Biochemist: The target is a NIPSNAP family protein from a Chloroflexota bacterium: MIYELRIYEAAPGKMPALHARFRDHTMRIFGNHGMEVVGFWTYAHGGWSDQLVYIMRFDSMEDRAAKWAAFAADEEWREVVTESQRDGSLTTRIRSDILAATDYSPMQ

The starting design is an 88-residue minibinder: HRLSASEIVNAAETAIELAEKVGDNPELSRRAKEAARAVRRYREARGEKGEDDEEDEEDEEGSEELRELRRQLLYLTMVLTDYIVNRL

Predicted complex (target, then binder):
Amino acid sequence: MIYELRIYEAAPGKMPALHARFRDHTMRIFGNHGMEVVGFWTYAHGGWSDQLVYIMRFDSMEDRAAKWAAFAADEEWREVVTESQRDGSLTTRIRSDILAATDYSPMQ
Amino acid sequence: HRLSASEIVNAAETAIELAEKVGDNPELSRRAKEAARAVRRYREARGEKGEDDEEDEEDEEGSEELRELRRQLLYLTMVLTDYIVNRL
Repeated sequence: MIYELRIYEAAPGKMPALHARFRDHTMRIFGNHGMEVVGFWTYAHGGWSDQLVYIMRFDSMEDRAAKWAAFAADEEWREVVTESQRDGSLTTRIRSDILAATDYSPMQ
Repeated sequence: HRLSASEIVNAAETAIELAEKVGDNPELSRRAKEAARAVRRYREARGEKGEDDEEDEEDEEGSEELRELRRQLLYLTMVLTDYIVNRL
């Protein structure tokens, strides 16, 4: 198992639209591609107010590669991106870090 | 877990097509060309061996061509994610 930590920085005023895209569209499309999300968070303290944090789980780097490629090619996803960003990008930047569990991690 | 050789080829071809549709991006274009070359070399190696061995892929784990294709898929996908997924 590997984990991918993703941090989205929303464009000014776009946090509600970013949340709506995940809630109304992206989570379902992730499910259609077998892409498992461990959770979504915002900072209750610290961090920046316009950051959305989530962690994905994949079986391997190859599983990740295949699933992101299929997701990026998904026609419904491309339509969702076009529609949600009609008035400008929802994000300014996205960070992605790939994590491996230590042997003592409760989540392996 | 580990993808089969046919799943790797399919993923690579999907990623190559996406990269080519991005257009004017030299790094992504270079990675797509390298991945496409790896796909062709893998297929040539299989064709020379007379192949329907996709179902018996353990011997192919040692294949130099398959190992190179797996590497090129990972390289292409890291760049592809940066230019497509991590900008949306």

Structural biologist: Every structure and binding effect here is a computed prediction, and none is a measurement.

Biochemist: Does Asn86Asp in the binder sacrifice predicted binding strength?

Structural biologist: Yes, a great deal. Asn86, on the binder's fourth helix, hydrogen-bonds to target Arg6 and rests against Ile94, both on strands. Aspartate might seem a natural partner for arginine, yet this variant has no reliable bound position. Perhaps a charge is too costly to bury beside isoleucine. The starting sequence remains the working design.

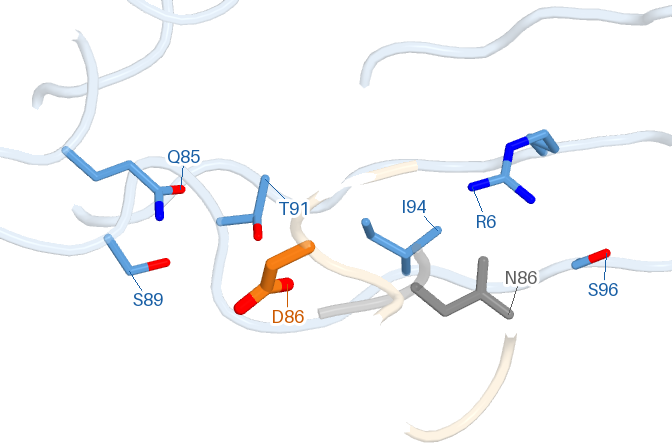
Asn86Asp laid onto the earlier design's pose near target Arg6 and Ile94, with the old side chain gray, the new one orange and target residues blue. These views use one predicted model apiece and draw its polar contacts as dashes; the text goes by what most predictions agree on, which may be fewer bonds.

Biochemist: What is the expected effect of Ala15Arg?

Structural biologist: It is expected to diminish binding sharply. Ala15, on the first helix, only grazes target Ala69, and with arginine the complex becomes uncertain. A long, charged side chain probably fits poorly against this alanine-rich target helix, so Ala15 stays.

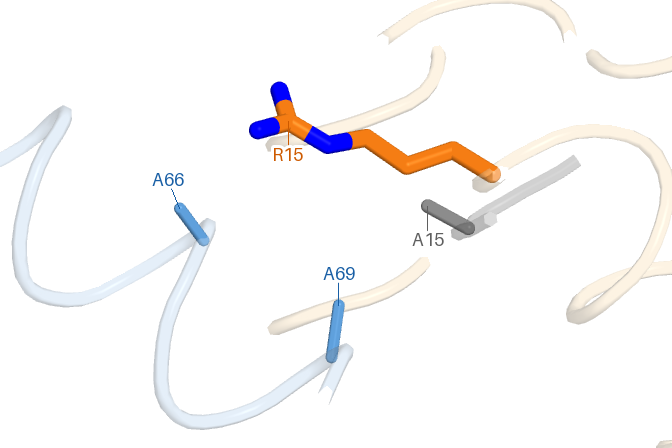
Ala15Arg with target Ala66 and Ala69.

Biochemist: Assess whether Arg2Tyr, Ala15Met and Thr81Leu together damage predicted binding.

Structural biologist: They do, badly, and none is kept. The original residues all make marginal contacts: Arg2 in the opening loop with target Glu62, Ala15 with target Ala69, and Thr81 on the fourth helix with target Arg6, Arg64 and Trp68. The replacements yield no dependable complex. Crowding is plausible, but I can't single out one change.

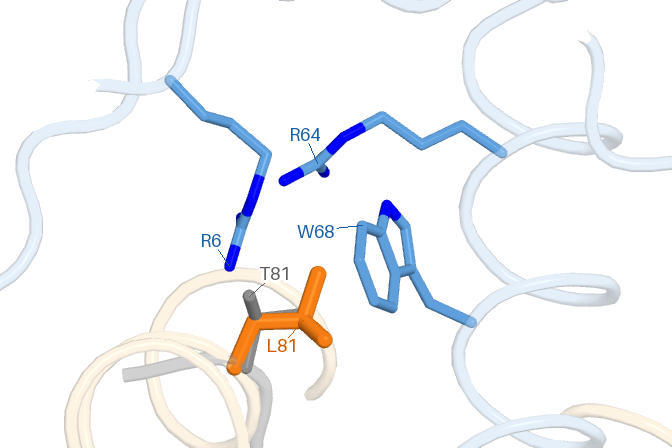
Thr81Leu with target Arg6, Arg64 and Trp68.

Biochemist: Is the Thr14Trp variant predicted to be a stronger binder than the working design, or a weaker one?

Structural biologist: A far weaker one. Thr14, on the first helix, lies against target Ala69, whereas the tryptophan variant finds no convincing placement. Alanine lets helices approach closely, and a bulky indole may hold them apart. Threonine stays.

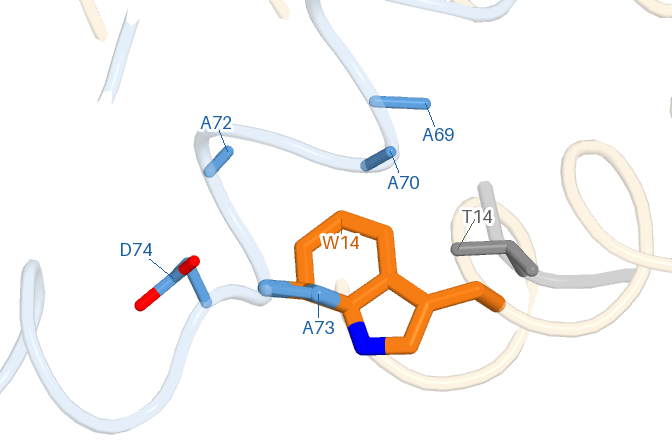
Thr14Trp with target Ala69, Ala70, Ala72 and Ala73.

Biochemist: Will Leu88Gln let the binder engage the target more strongly in the prediction?

Structural biologist: Yes, more strongly. Leu88, the last residue, makes a backbone hydrogen bond to target Arg21 and leans on target Val81. Glutamine keeps both and adds a hydrogen bond to target Trp77, so its polar tip seems to find a partner that leucine cannot use. Elsewhere, binder Thr81 settles against target Trp68, while binder His1 loses its backbone hydrogen bond to target Ser60. This becomes the working design.

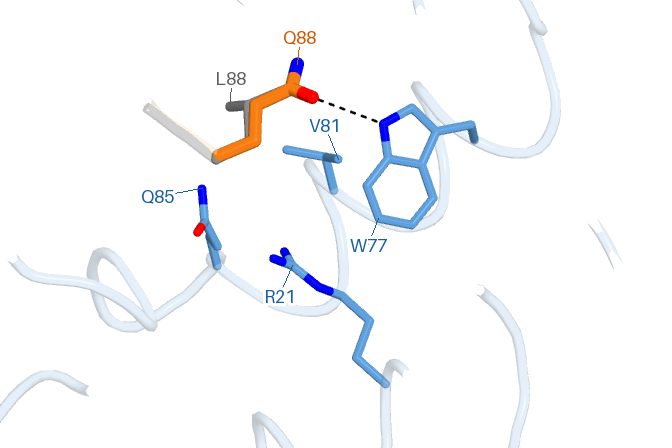
Leu88Gln with target Arg21, Trp77 and Val81.

Biochemist: Does combining Thr14Val, Asn86Leu and Gln88Trp sacrifice predicted strength?

Structural biologist: Yes, heavily, so all are dropped. Valine resembles the Thr14 that meets target Ala69, but leucine cannot reproduce Asn86's side-chain hydrogen bonding at target Arg6, and tryptophan replaces the amide available to target Trp77. No trustworthy complex emerges. Lost polar contacts could be responsible, though the changes can't be separated.

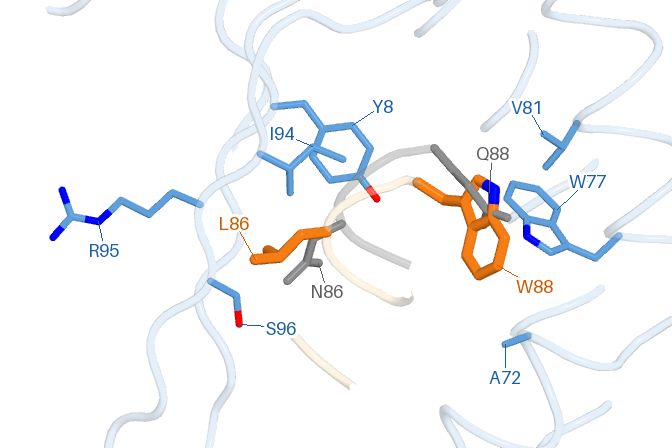
Gln88Trp and Asn86Leu with target Trp77, Val81 and Ile94.

Biochemist: What should I expect from Thr81Ala?

Structural biologist: Much weaker predicted binding. Binder Thr81 now sits against target Trp68, and with alanine the binder has no well-defined position. Removing the methyl and hydroxyl probably leaves a gap beside that ring. Threonine is retained.

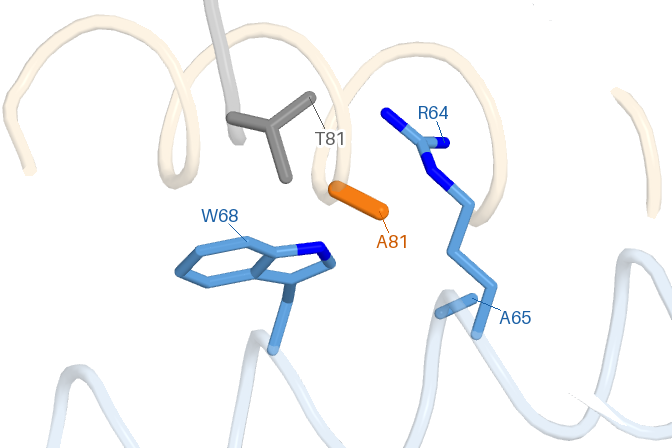
Thr81Ala with target Arg64, Ala65 and Trp68.

Biochemist: Assess whether His1Phe harms the modelled binding.

Structural biologist: It does, severely, and histidine stays. At the tip of the opening loop, His1 only brushes target Asp59 and Ser60, yet phenylalanine leaves the whole complex in doubt. Such faint contacts don't explain so large a loss.

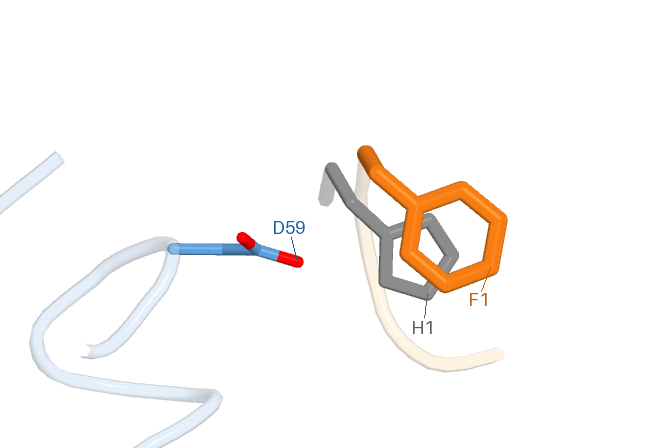
His1Phe with target Asp59.

Biochemist: Which better describes Leu3Phe in the prediction, stronger or weaker?

Structural biologist: Weaker, by a wide margin. Leu3, in the same loop, nestles against Glu62 and Asp63 near the start of a target helix. Phenylalanine gives no credible bound arrangement, perhaps because a rigid ring adapts less well to that acidic surface. Leucine remains.

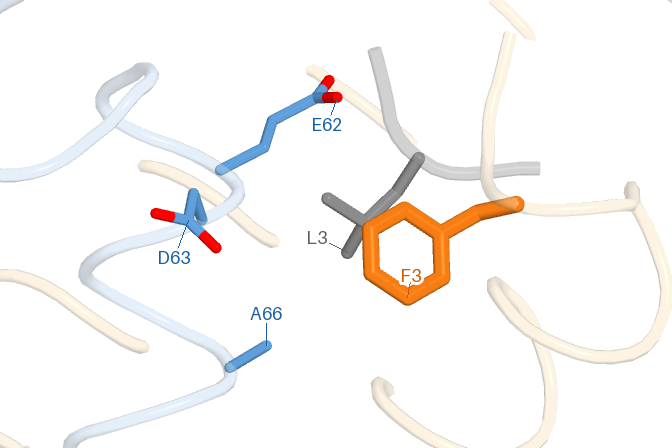
Leu3Phe with target Glu62, Asp63 and Ala66.

Biochemist: Will Leu18Ser, Arg70Gly and Thr77Ile together tighten the predicted binding?

Structural biologist: No, they loosen it greatly and are discarded. Leu18, on the first helix, covers target Ala69, Ala72 and Ala73. On the fourth helix, Arg70 lies along target Glu62 and forms a salt bridge with it, and Thr77 meets target Ala65. The variant can't be placed with confidence. Serine gives up nonpolar surface, glycine removes the charge and may destabilize the helix, and isoleucine adds bulk. Any of these could contribute.

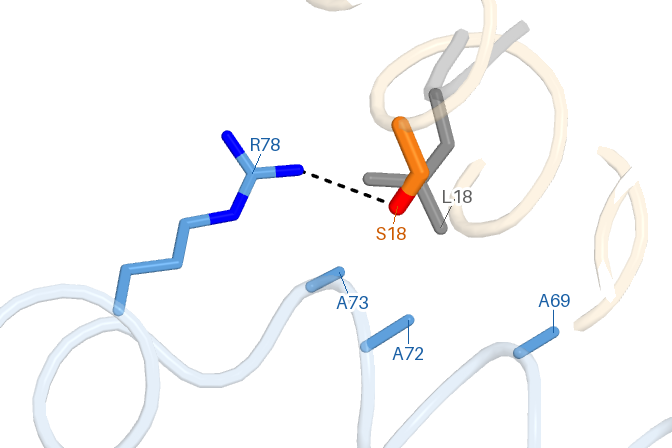
Leu18Ser with target Ala69, Ala72 and Ala73.

Biochemist: Does Leu74Val cost any predicted strength?

Structural biologist: No, strength improves. Leu74, on the fourth helix, presses against target Met61 and Glu62. Valine keeps both contacts, and binder Met78, one turn along, now reaches target Met61 too. The shorter side chain may let the helix seat better while remaining hydrophobic. Val74 joins Gln88 in the working design.

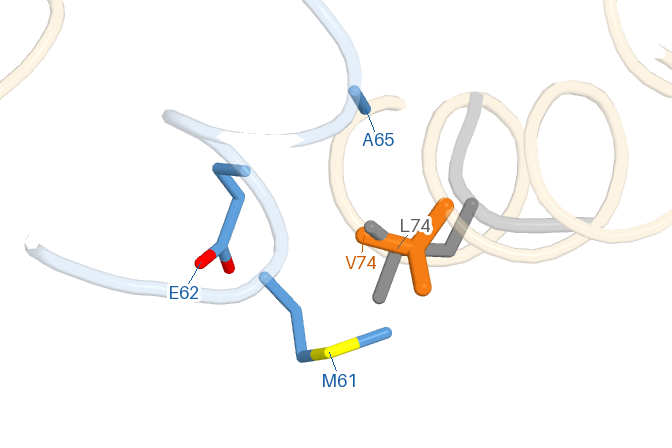
Leu74Val with target Met61, Glu62 and Ala65.

Biochemist: With Val74 in place, what is the expected effect of Thr81Ala?

Structural biologist: It is again expected to diminish binding greatly. Binder Thr81 still touches target Trp68, and alanine again leaves the complex unresolved. Seeing this in both backgrounds suggests that alanine is too small here, so threonine stays.

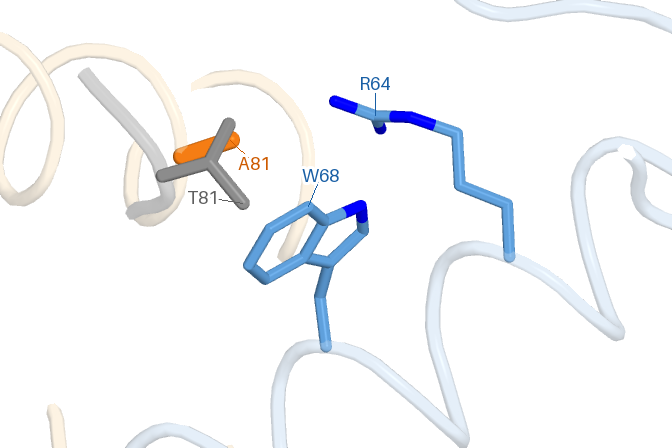
Thr81Ala with target Arg64 and Trp68.

Biochemist: Assess whether Met78Gln damages predicted binding.

Structural biologist: It does; binding suffers greatly. Binder Met78 lies against target Met61, but glutamine holds no consistent contact with the target, and binder Leu18 also slips off target Ala69. Glutamine is similar in length, so the site probably needs methionine's nonpolar character. Methionine is kept.

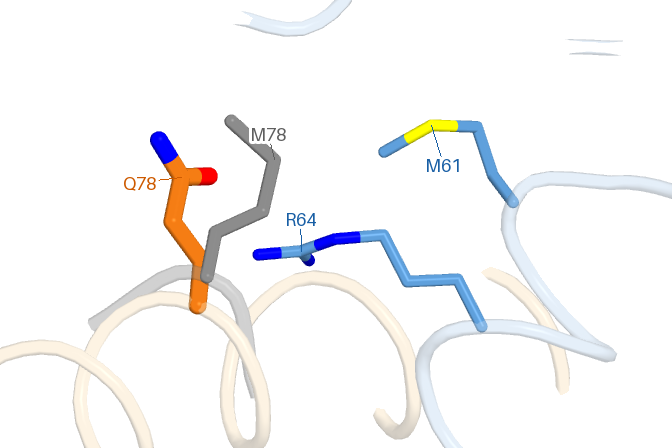
Met78Gln with target Met61 and Arg64.

Biochemist: Does Lys21Arg make a stronger or a weaker predicted binder?

Structural biologist: Neither; it binds about equally. Binder Lys21, on the first helix, sits near the like-charged target Arg78. Arginine keeps that potentially repulsive pairing and gains no partner. The working design retains lysine.

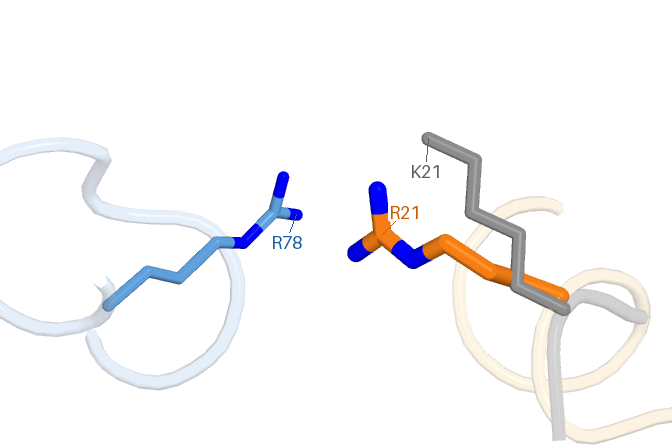
Lys21Arg with target Arg78.

Biochemist: Will Ala11Phe give stronger modelled engagement?

Structural biologist: No, far weaker. Ala11, on the first helix, faces target Ala66, and the phenylalanine variant has no secure position on the target. Alanine against alanine implies a tight approach, with little room for a ring. The change is dropped.

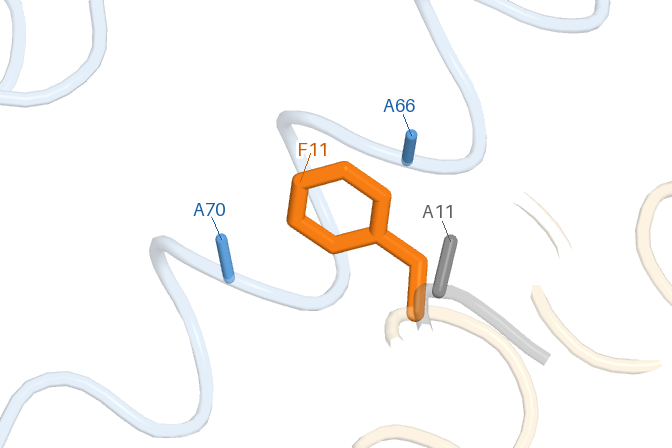
Ala11Phe with target Ala66 and Ala70.

Biochemist: Does Ala11Leu sacrifice predicted strength?

Structural biologist: Yes, a large amount. Leucine is smaller and more flexible than phenylalanine, but here too the snug contact with target Ala66 gives way to an uncertain complex. Both results point to limited space, and Ala11 stays.

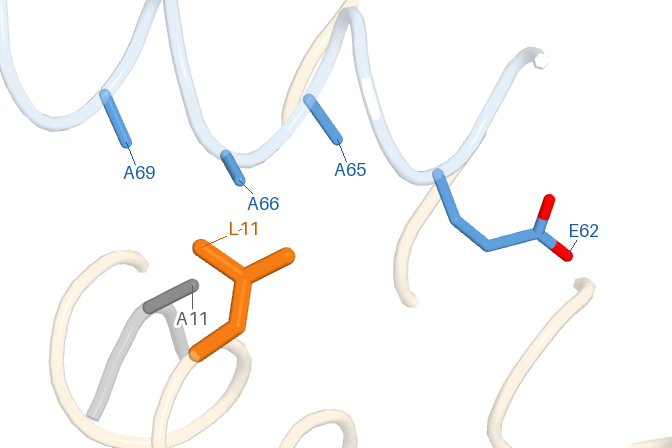
Ala11Leu with target Ala65, Ala66 and Ala69.

Biochemist: What effect is expected from Leu18Tyr?

Structural biologist: A steep fall in predicted binding. Like leucine, tyrosine touches target Ala72 and Ala73, but it trades target Ala69 for Arg78. Binder Met78 also loses target Met61. The larger ring may shift the binder enough to disturb distant packing, so it isn't adopted.

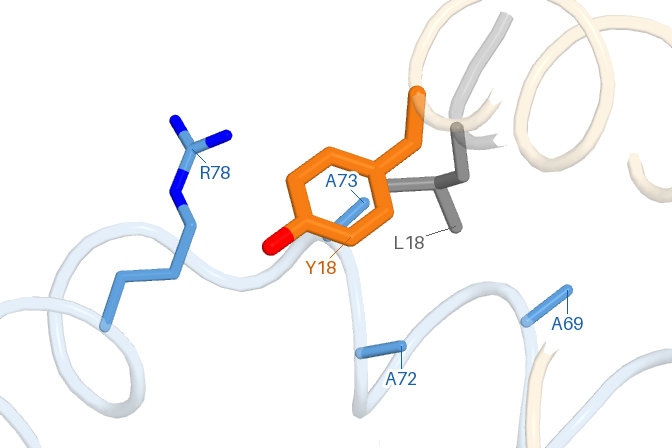
Leu18Tyr with target Ala69, Ala72, Ala73 and Arg78.

Biochemist: Assess whether Ile8Val, Leu18Val and Lys21Arg together damage predicted binding.

Structural biologist: They don't; binding improves, and all are carried forward. On the first helix, Ile8 rests on target Glu62, which valine only skims. Val18 keeps target Ala72 and Ala73 but releases Ala69, so losing that contact need not be harmful. Binder Arg21 now forms a salt bridge with target Glu75 and lies against target Arg78, despite their like charges. Lys21Arg alone was neutral, so the smaller valines may help arginine reach Glu75, but no single change can take the credit.

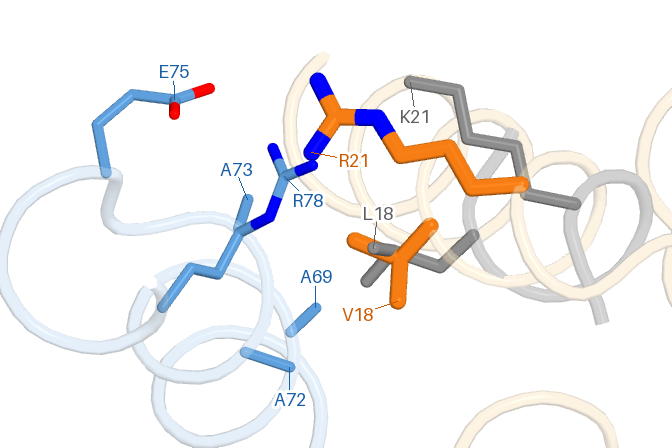
Leu18Val and Lys21Arg with target Ala72, Ala73, Glu75 and Arg78.

Biochemist: Which design is best overall?

Structural biologist: That last variant, carrying Ile8Val, Leu18Val, Lys21Arg, Leu74Val and Leu88Gln. It is predicted to bind far better than the start, with a confidently modelled interface.

Its sequence is: HRLSASEVVNAAETAIEVAERVGDNPELSRRAKEAARAVRRYREARGEKGEDDEEDEEDEEGSEELRELRRQLVYLTMVLTDYIVNRQ

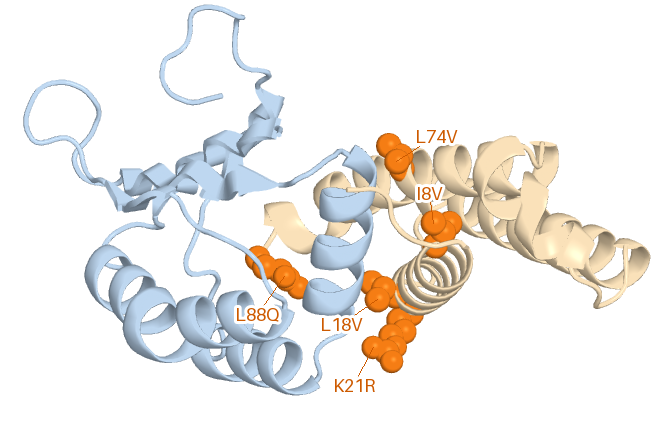
The whole final complex, with the target pale blue, the binder pale orange and side chains that differ from the start as orange spheres.

Biochemist: What does this target want from a binder?

Structural biologist: The predictions favor compact side chains against its alanine-rich helix. On the binder's first helix, Ala11 meets target Ala66, Thr14 meets Ala69, and Val18 meets Ala72 and Ala73. On the fourth, Leu73 and Thr77 cover target Ala65, and Val74 fits against target Met61 and Glu62.

They also favor keeping enough side chain to fill the neighboring sites. Binder position 78 suits nonpolar methionine, which touches target Ile98 in the final complex. Binder Thr81 and Val85 lie against target Trp68, with the threonine also hydrogen-bonding to target Arg64. In the opening loop, Leu3 rests on target Glu62.

Around this packing, the favored design uses specific polar partners. Binder Arg70 pairs with target Glu62, and binder Arg21, alongside the valines at 8 and 18, pairs with target Glu75. Neutral amides suit the binder's far end, where Asn86 bonds to target Arg6, and Gln88 to target Trp77 and, through its backbone, target Arg21.

The predictions argue against bulky residues at binder positions 11, 14 and 15, phenylalanine at 1 or 3, tyrosine at 18, glutamine at 78, alanine at 81 and aspartate at 86. They favor a close fit with well-placed polar groups over added bulk.